# Side-chain swaps in a nanobody against a DUF5655 protein

The target was a DUF5655 domain-containing protein from Acidobacteriota.

Target sequence: MKRARPKLHKISEEMKAWSVALADEVASWPQVKFRPMFGFLGAYRANKIFAALPRTRTMDPPNSVAFKLPMENKRLRAKAQSDKRIHFADMARASWLTFVMHSDADVNPALEWLGRAYEAAASQKKK

Starting nanobody, numbered sequentially like the target: EVKLVESGGGLVQPGGSLRLSCAASGSTFDFVEMGWYRQTPGKQRDLVADIELGGGTNYGDSVKGRFTISRDNTKNTVYLQMNSLKPEDTAVYYCYGVASNFKEYWGQGTQVTVSS

The two are predicted to dock like this:
Amino acid sequence: MKRARPKLHKISEEMKAWSVALADEVASWPQVKFRPMFGFLGAYRANKIFAALPRTRTMDPPNSVAFKLPMENKRLRAKAQSDKRIHFADMARASWLTFVMHSDADVNPALEWLGRAYEAAASQKKK
Amino acid sequence: EVKLVESGGGLVQPGGSLRLSCAASGSTFDFVEMGWYRQTPGKQRDLVADIELGGGTNYGDSVKGRFTISRDNTKNTVYLQMNSLKPEDTAVYYCYGVASNFKEYWGQGTQVTVSS
Repeated sequence: MKRARPKLHKISEEMKAWSVALADEVASWPQVKFRPMFGFLGAYRANKIFAALPRTRTMDPPNSVAFKLPMENKRLRAKAQSDKRIHFADMARASWLTFVMHSDADVNPALEWLGRAYEAAASQKKK
Repeated sequence: EVKLVESGGGLVQPGGSLRLSCAASGSTFDFVEMGWYRQTPGKQRDLVADIELGGGTNYGDSVKGRFTISRDNTKNTVYLQMNSLKPEDTAVYYCYGVASNFKEYWGQGTQVTVSS
């Protein structure tokens, strides 16, 4: 092997079930397409990625989904800072945030965050 | 260990052009997203541009139409072509990348100064 890839842990059956539930709902949103990417399913609105759902591998921490919020939307990012389920790699600089799933009760809150990321993807369509 | 290495910064006159490059060394990752932020003293970092693996781009409002981001996925390298530079474009420009494990990496920054 010429290059080693970072080790990504195998997705748990529980996280897989959550990813399926999230993807099933998100698939109904206008202009959404999914594309596989590495061990994840990338969610796109009109060719702009807004989320990544674990498909065969986990994120760090495990049982997380990732979603993209614009850094310039200070109100929305402050709301994310107040949600204990959301983790930033670097809170001041990251455009991608992770939501950590702990139980089935987290599916609806995760969908709310994915929806905010989906709507933020539309606000960049000025061309 | 992954390192992002920026190049191409410097001093340029208003109306001029610069091309920034940022290459990932360590070469163990595919990046799902790469891009550039800039920062002036006392202010937050502002998005300049980003480009994701599928080719989708975003630009900050103040640079749309003047700056172009592109990437070479075979080299894990991102480029920023900056045309029609203005004094307000003066900043430290930081490269960043989001790796396939969703870890974010940042370069050390390169100074761009637009002044006569």

All structures and binding effects described here came from prediction, and none was measured.

## D30H/N58W

What D30H/N58W did was sharply reduce predicted binding. In the starting design, which served as parent, CDR1 residue Asp30 formed a salt bridge with target Arg5 and lay against target Phe38. Asn58, in CDR2, only grazed target Lys48, Lys68 and Gln124. The mutant could not be placed reliably, so the lost charge and the bulky new indole both remained suspects.

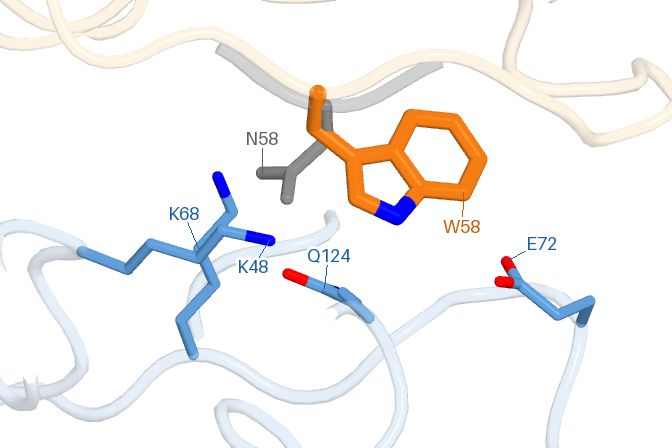
N58W near target Lys48, Lys68, Glu72 and Gln124, with the mutant laid onto the parent's pose, the old side chain gray, the new one orange and target residues blue. These views use one predicted model apiece and draw its polar contacts as dashes; some don't hold up in repeat predictions, and the text doesn't count them.

## V32S/D50G/S100K

The V32S/D50G/S100K mutant looked like a long step backward in predicted binding. In the parent, Val32 (CDR1) rested on target Met37 and Phe38, Asp50 (CDR2) paired with target Lys68, and Ser100 (CDR3) touched Phe38. Together the swaps removed a nonpolar surface and an acid while adding a positive charge. No dependable pose emerged to apportion the blame.

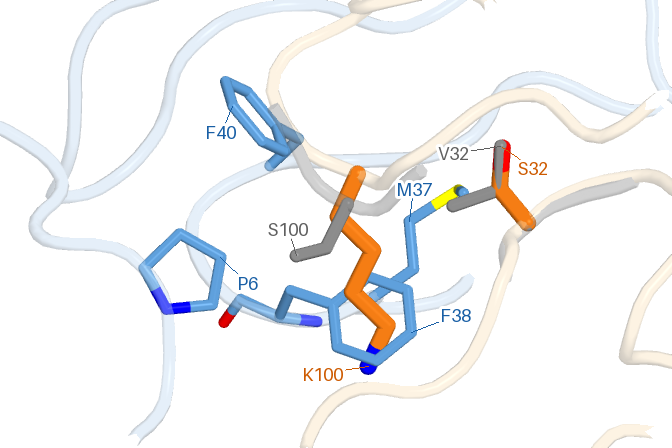
V32S and S100K laid onto the parent's pose, with target Pro6, Met37, Phe38 and Phe40.

## V32N/E33S

V32N/E33S badly hurt modelled binding. Binder Glu33, in CDR1, had formed a salt bridge with target Lys68 and hydrogen bonds with target Ser95 and Trp96. Serine is uncharged and probably too short for that role, while asparagine at 32 put a polar amide where valine had met a nonpolar patch. Either could explain why the mutant's placement was uncertain.

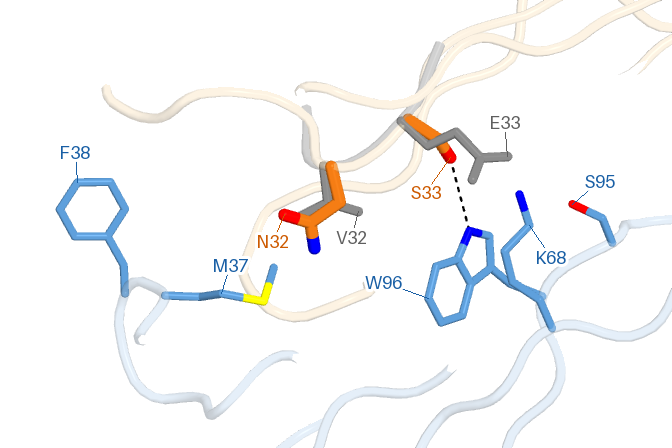
E33S and V32N with target Met37, Phe38, Lys68, Ser95 and Trp96.

## F102I

F102I seemed to weaken binding in the prediction. Binder Phe102, in CDR3, had nestled among target Phe40, Ala52, Met59, Ala66 and Trp96, and with isoleucine no trustworthy pose was found. Since both side chains are hydrophobic, this pocket probably needed the size and flat shape of the ring.

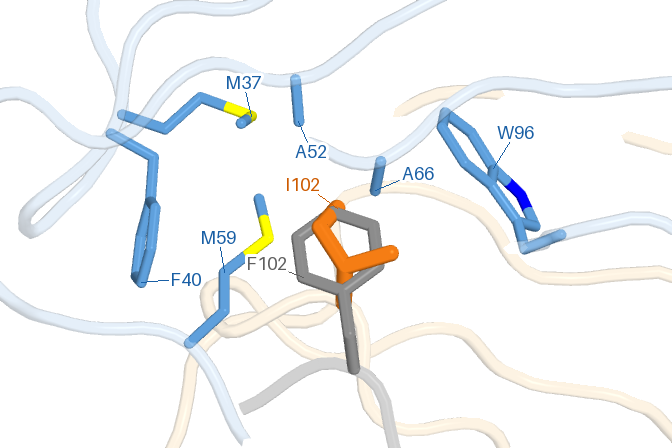
F102I among target Met37, Phe40, Ala52, Met59, Ala66 and Trp96.

## L53Y

The L53Y mutant's predicted affinity increased, and it became the parent. Like the leucine before it, Tyr53 in CDR2 lay against target Phe38, perhaps offering a better-matched aromatic surface. Hydrogen bonds also appeared elsewhere, from binder Arg45 to the backbone of target Arg93 and between the backbones of binder Asn101 and target Asp60.

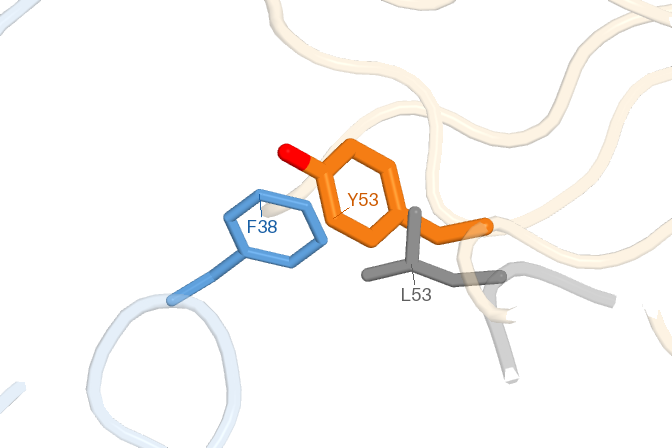
L53Y beside target Phe38.

## E52D/N101Q/E104P

The verdict on E52D/N101Q/E104P was improved predicted binding, and all three swaps were kept. In CDR2, Asp52 settled against target Tyr44 and Ile49, which the longer glutamate had only brushed in the parent. In CDR3, Gln101 gave up the asparagine's contacts with target Leu8 and Asp60 and merely skimmed Pro6, while Pro104 retained the contact with target Ala94.

The pose shifted: binder Tyr96 gained a hydrogen bond to the backbone of target Ser95, and binder Tyr37 and Arg45 lost theirs to the backbone of Arg93. No single swap could be credited.

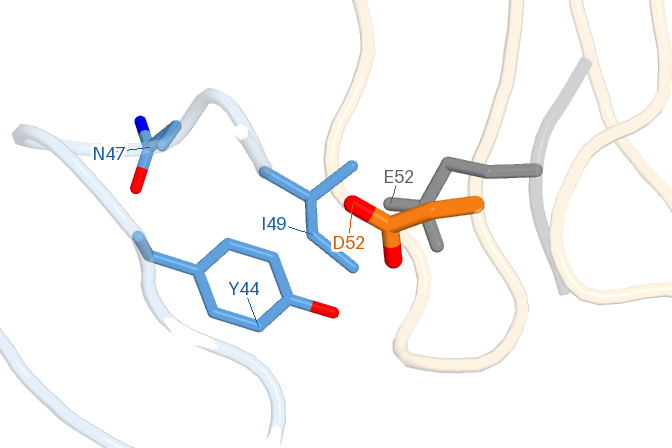
E52D with target Tyr44, Asn47 and Ile49.

## D52H

The effect of D52H was to lower computed binding, and Asp52 stayed. Histidine preserved the packing on target Tyr44 and Ile49 and added a hydrogen bond to Tyr44, but binder Tyr96 lost its bond to the backbone of target Ser95. The larger, mostly neutral ring may have disturbed the fit beyond its own site.

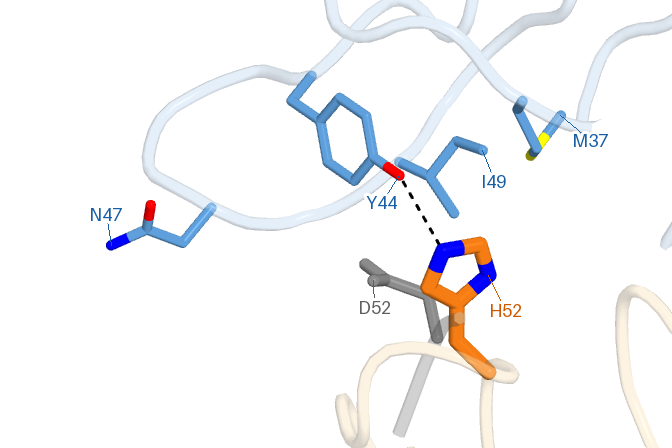
D52H with target Met37, Tyr44, Asn47 and Ile49.

## D30S/S100D

D30S/S100D looked like a major improvement in the model and became the parent. Both binder positions stayed in contact with target Phe38. Asp30 had already lost its salt bridge to target Arg5, so serine probably sacrificed little, while Asp100 formed a new one with target Arg57. Next door, binder Gln101 gained hydrogen bonds to the backbones of target Thr58 and Asp60, and binder Tyr96 packed against target Ser95. The new charge pair was a plausible cause, although this mutant did not isolate it.

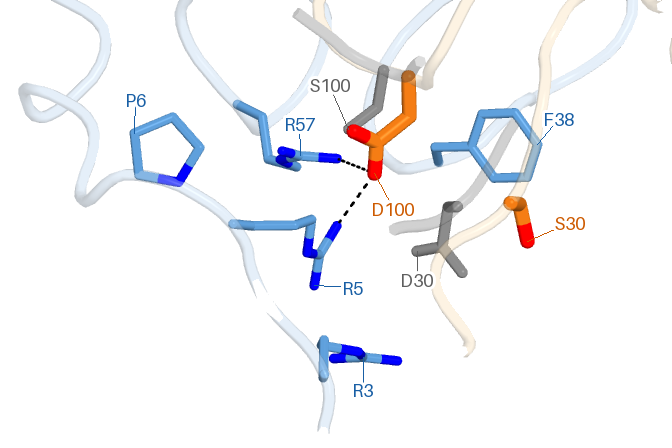
S100D and D30S with target Arg3, Arg5, Pro6, Phe38 and Arg57.

## D52T

D52T severely hurt predicted binding. In the current parent, Asp52 both touched target Ile49 and hydrogen-bonded to its backbone, whereas threonine kept only the packing. Binder Val32 also lost touch with target Trp96, and Glu33 lost its packing on Lys68 and its bond to Ser95. Taken with the histidine result, this suggested that a compact carboxylate at 52 helped seat CDR1.

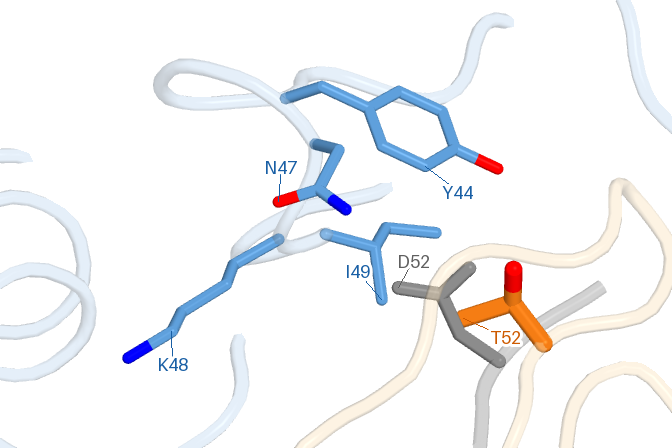
D52T with target Tyr44, Asn47, Lys48 and Ile49.

## S27E/F31L/F102K

S27E/F31L/F102K appeared to cost a great deal of predicted binding and yielded no credible pose. In the parent's CDR1, Ser27 had no lasting target contact and Phe31 scarcely reached target Phe38. Phe102, by contrast, filled the hydrophobic pocket, now including target Met37. Burying a lysine's charge there was the likeliest problem, though the CDR1 swaps may have contributed.

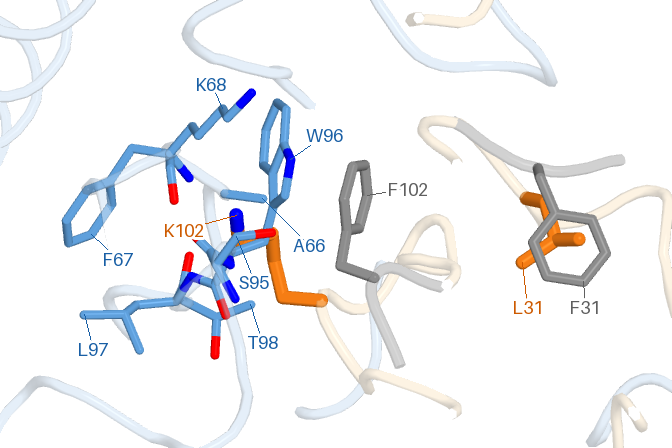
F102K and F31L laid onto the parent's pose, with target Ala66, Phe67, Lys68, Ser95, Trp96, Leu97 and Thr98.

## V32E

The V32E mutant's predicted affinity fell steeply. Valine had sat against target Met37, Phe38 and Trp96. Glutamate kept Met37 and hydrogen-bonded to target Tyr44 but left both of those aromatic partners. Binder Ser30 also came away from Phe38, and the bonds from Glu33 to target Ser95 and from Asp52 to the Ile49 backbone disappeared. This site apparently favored a small nonpolar group, consistent with the earlier mutants carrying serine or asparagine.

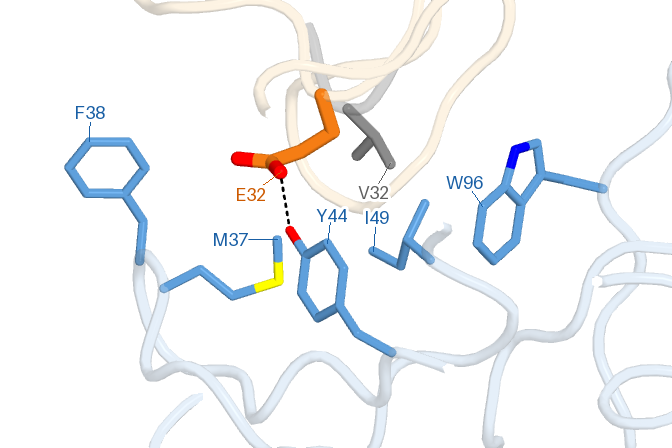
V32E with target Met37, Phe38, Tyr44, Ile49 and Trp96.

## G56S

For G56S, the computed verdict was reduced binding. Gly56, in CDR2, had hardly touched target Asn47, and serine made a hydrogen bond to that residue's backbone. In exchange, binder Asp52 lost its bond to the Ile49 backbone and Glu33 its packing on target Lys68. Glycine may have allowed a loop shape that served these contacts better.

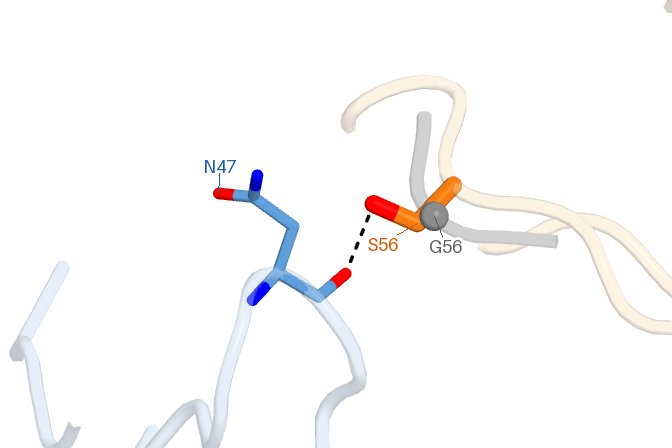
G56S beside target Asn47.

## S27Y/Y53N/P104A

What S27Y/Y53N/P104A did was diminish modelled binding. Binder position 27 still had no steady partner. Asn53 traded the tyrosine's packing on target Met37 and Phe38 for a hydrogen bond to Tyr44, and Ala104 lay against target Asp90 and Met91 instead of Ala94. As the pose moved, binder Tyr37 reached Ala94 and Phe102 reached Met91, but Ser30, Val32 and Glu33 lost packing on target Phe38, Trp96 and Lys68, respectively. Losing either the aromatic ring or the rigid proline could have been responsible.

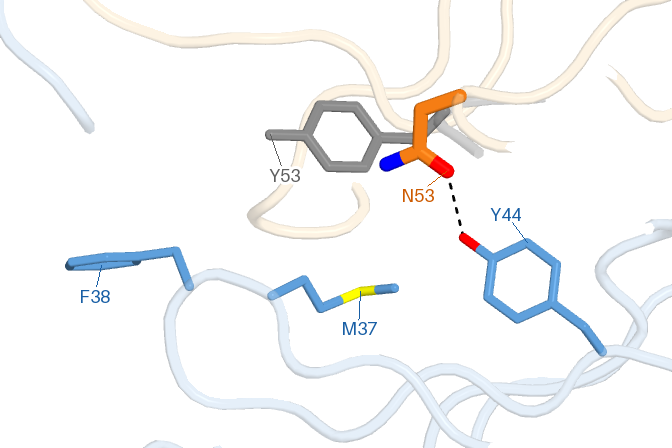
Y53N with target Met37, Phe38 and Tyr44.

## A99S

A99S looked like an improvement in predicted binding and was carried forward. Neither alanine nor serine at this CDR3 position held a steady target contact, but binder Lys103 gained a hydrogen bond to the backbone of target Asp60. The benefit was presumably indirect, perhaps through loop conformation.

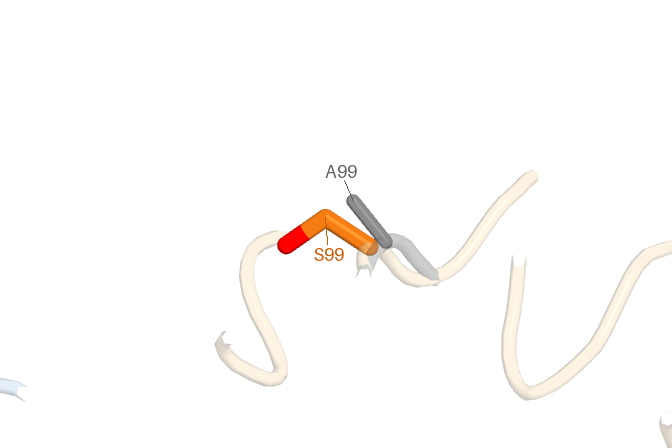
A99S, with no target residue near enough to be drawn.

## D50N

D50N hurt binding in the model. Asparagine is about the size of aspartate but neutral, and the salt bridge with target Lys68 dwindled to a glancing contact. Binder Glu33 also lost its packing on Lys68, while Tyr96 lost its packing on target Met71 and its bond to the Ser95 backbone. The negative charge itself therefore seemed to matter.

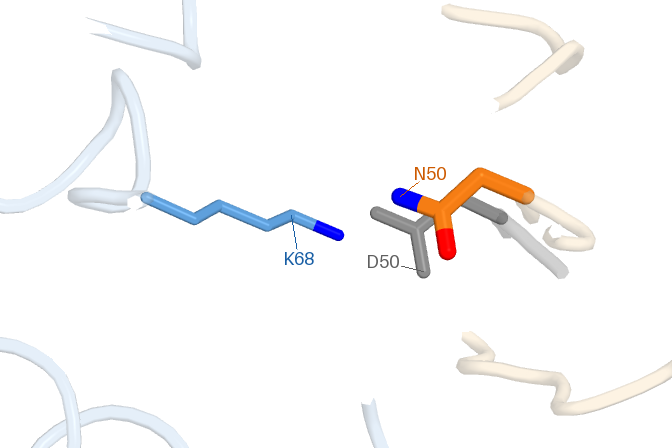
D50N beside target Lys68.

## D100L

D100L seemed to impair predicted binding. Leucine still lay against target Phe38 but could not pair with Arg57. Binder Val32 lost contact with Phe38, Gln101 with target Met59, and Lys103 with the Asp60 backbone. This single swap supported the inference that the acid at 100 helped anchor CDR3 in a way that packing alone could not.

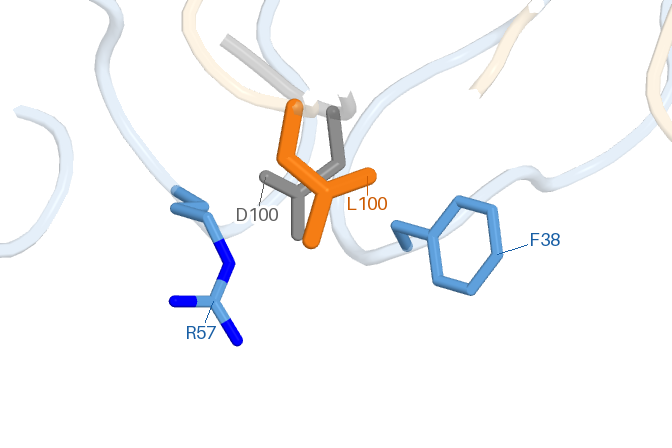
D100L with target Phe38 and Arg57.

## E33D/D50Y

The E33D/D50Y mutant's computed affinity decreased greatly. The shorter Asp33 retained the salt bridge with target Lys68 and the hydrogen bond to Trp96, but lost the bond to Ser95 and the packing on Lys68. Tyr50 leaned on that lysine without offering it a countercharge. Binder Asn58 also left target Gln124, and Lys103 lost its bond to the Asp60 backbone. Reduced reach and lost charge may both have counted.

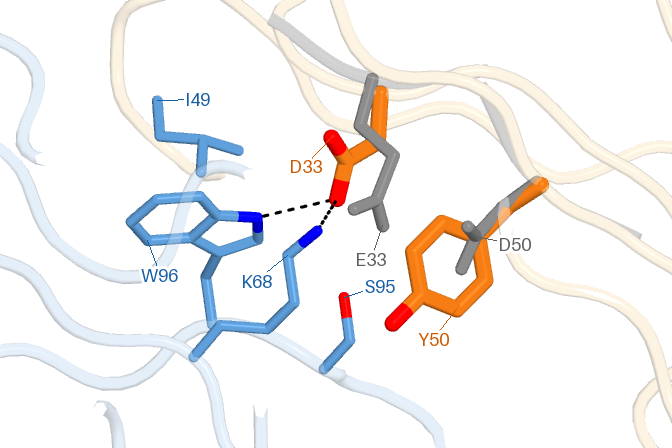
E33D and D50Y with target Ile49, Lys68, Ser95 and Trp96.

## E33L/D52S

The verdict on E33L/D52S was much weaker predicted binding. The nanobody adopted a different pose, in which Leu33 lay on target Phe40, away from the glutamate's partners Lys68, Ser95 and Trp96. Ser52 hydrogen-bonded to target Asp60 instead of the Ile49 backbone. Removing both carboxylates probably took away interactions that had set the binder's orientation.

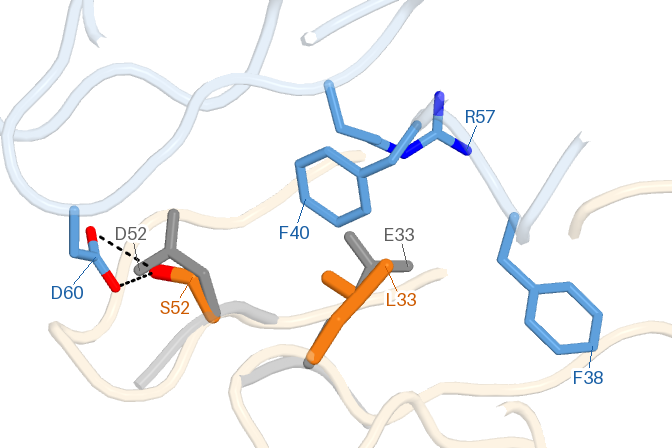
E33L and D52S with target Phe38, Phe40, Arg57 and Asp60, the parent laid onto the mutant's pose.

## The resulting design

The best design overall carried D30S/E52D/L53Y/A99S/S100D/N101Q/E104P. It had a confidently modelled interface and was predicted to bind far better than the starting nanobody.

Final sequence: EVKLVESGGGLVQPGGSLRLSCAASGSTFSFVEMGWYRQTPGKQRDLVADIDYGGGTNYGDSVKGRFTISRDNTKNTVYLQMNSLKPEDTAVYYCYGVSDQFKPYWGQGTQVTVSS

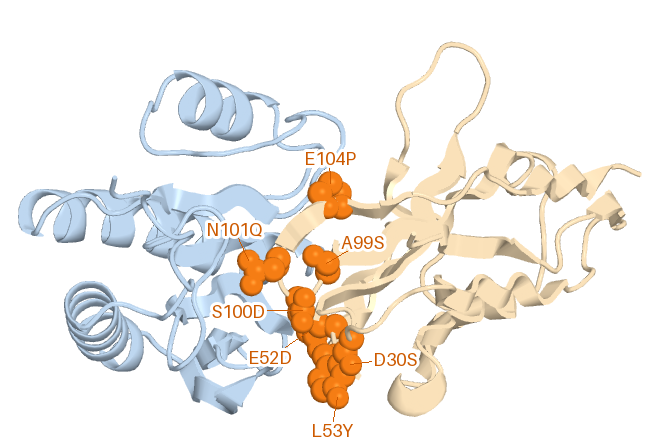
The whole final complex, with the target pale blue, the binder pale orange and side chains that differ from the start as orange spheres.

## What the target wanted

The predictions favored a hydrophobic core. Binder position 102 called for phenylalanine in the pocket formed by target Met37, Phe40, Ala52, Met59, Ala66 and Trp96. Around target Phe38, a small nonpolar valine suited position 32, and tyrosine outperformed leucine at 53.

They also favored well-placed acids: binder Glu33 and Asp50 at target Lys68, with Glu33 reaching on to Ser95 and Trp96, Asp100 at target Arg57, and Asp52 at the Ile49 backbone. Gly56 and Ser99 seemed to help through loop shape. Ser30, Gln101 and Pro104 arrived only in combination, so their individual worth remained uncertain.

The models argued against charged or polar groups in the hydrophobic core, replacing the Phe102 ring, and neutralizing those four acids. They also warned against judging a swap by one new hydrogen bond: His52, Glu32 and Ser56 each made one, yet each lost contacts elsewhere and lowered predicted binding.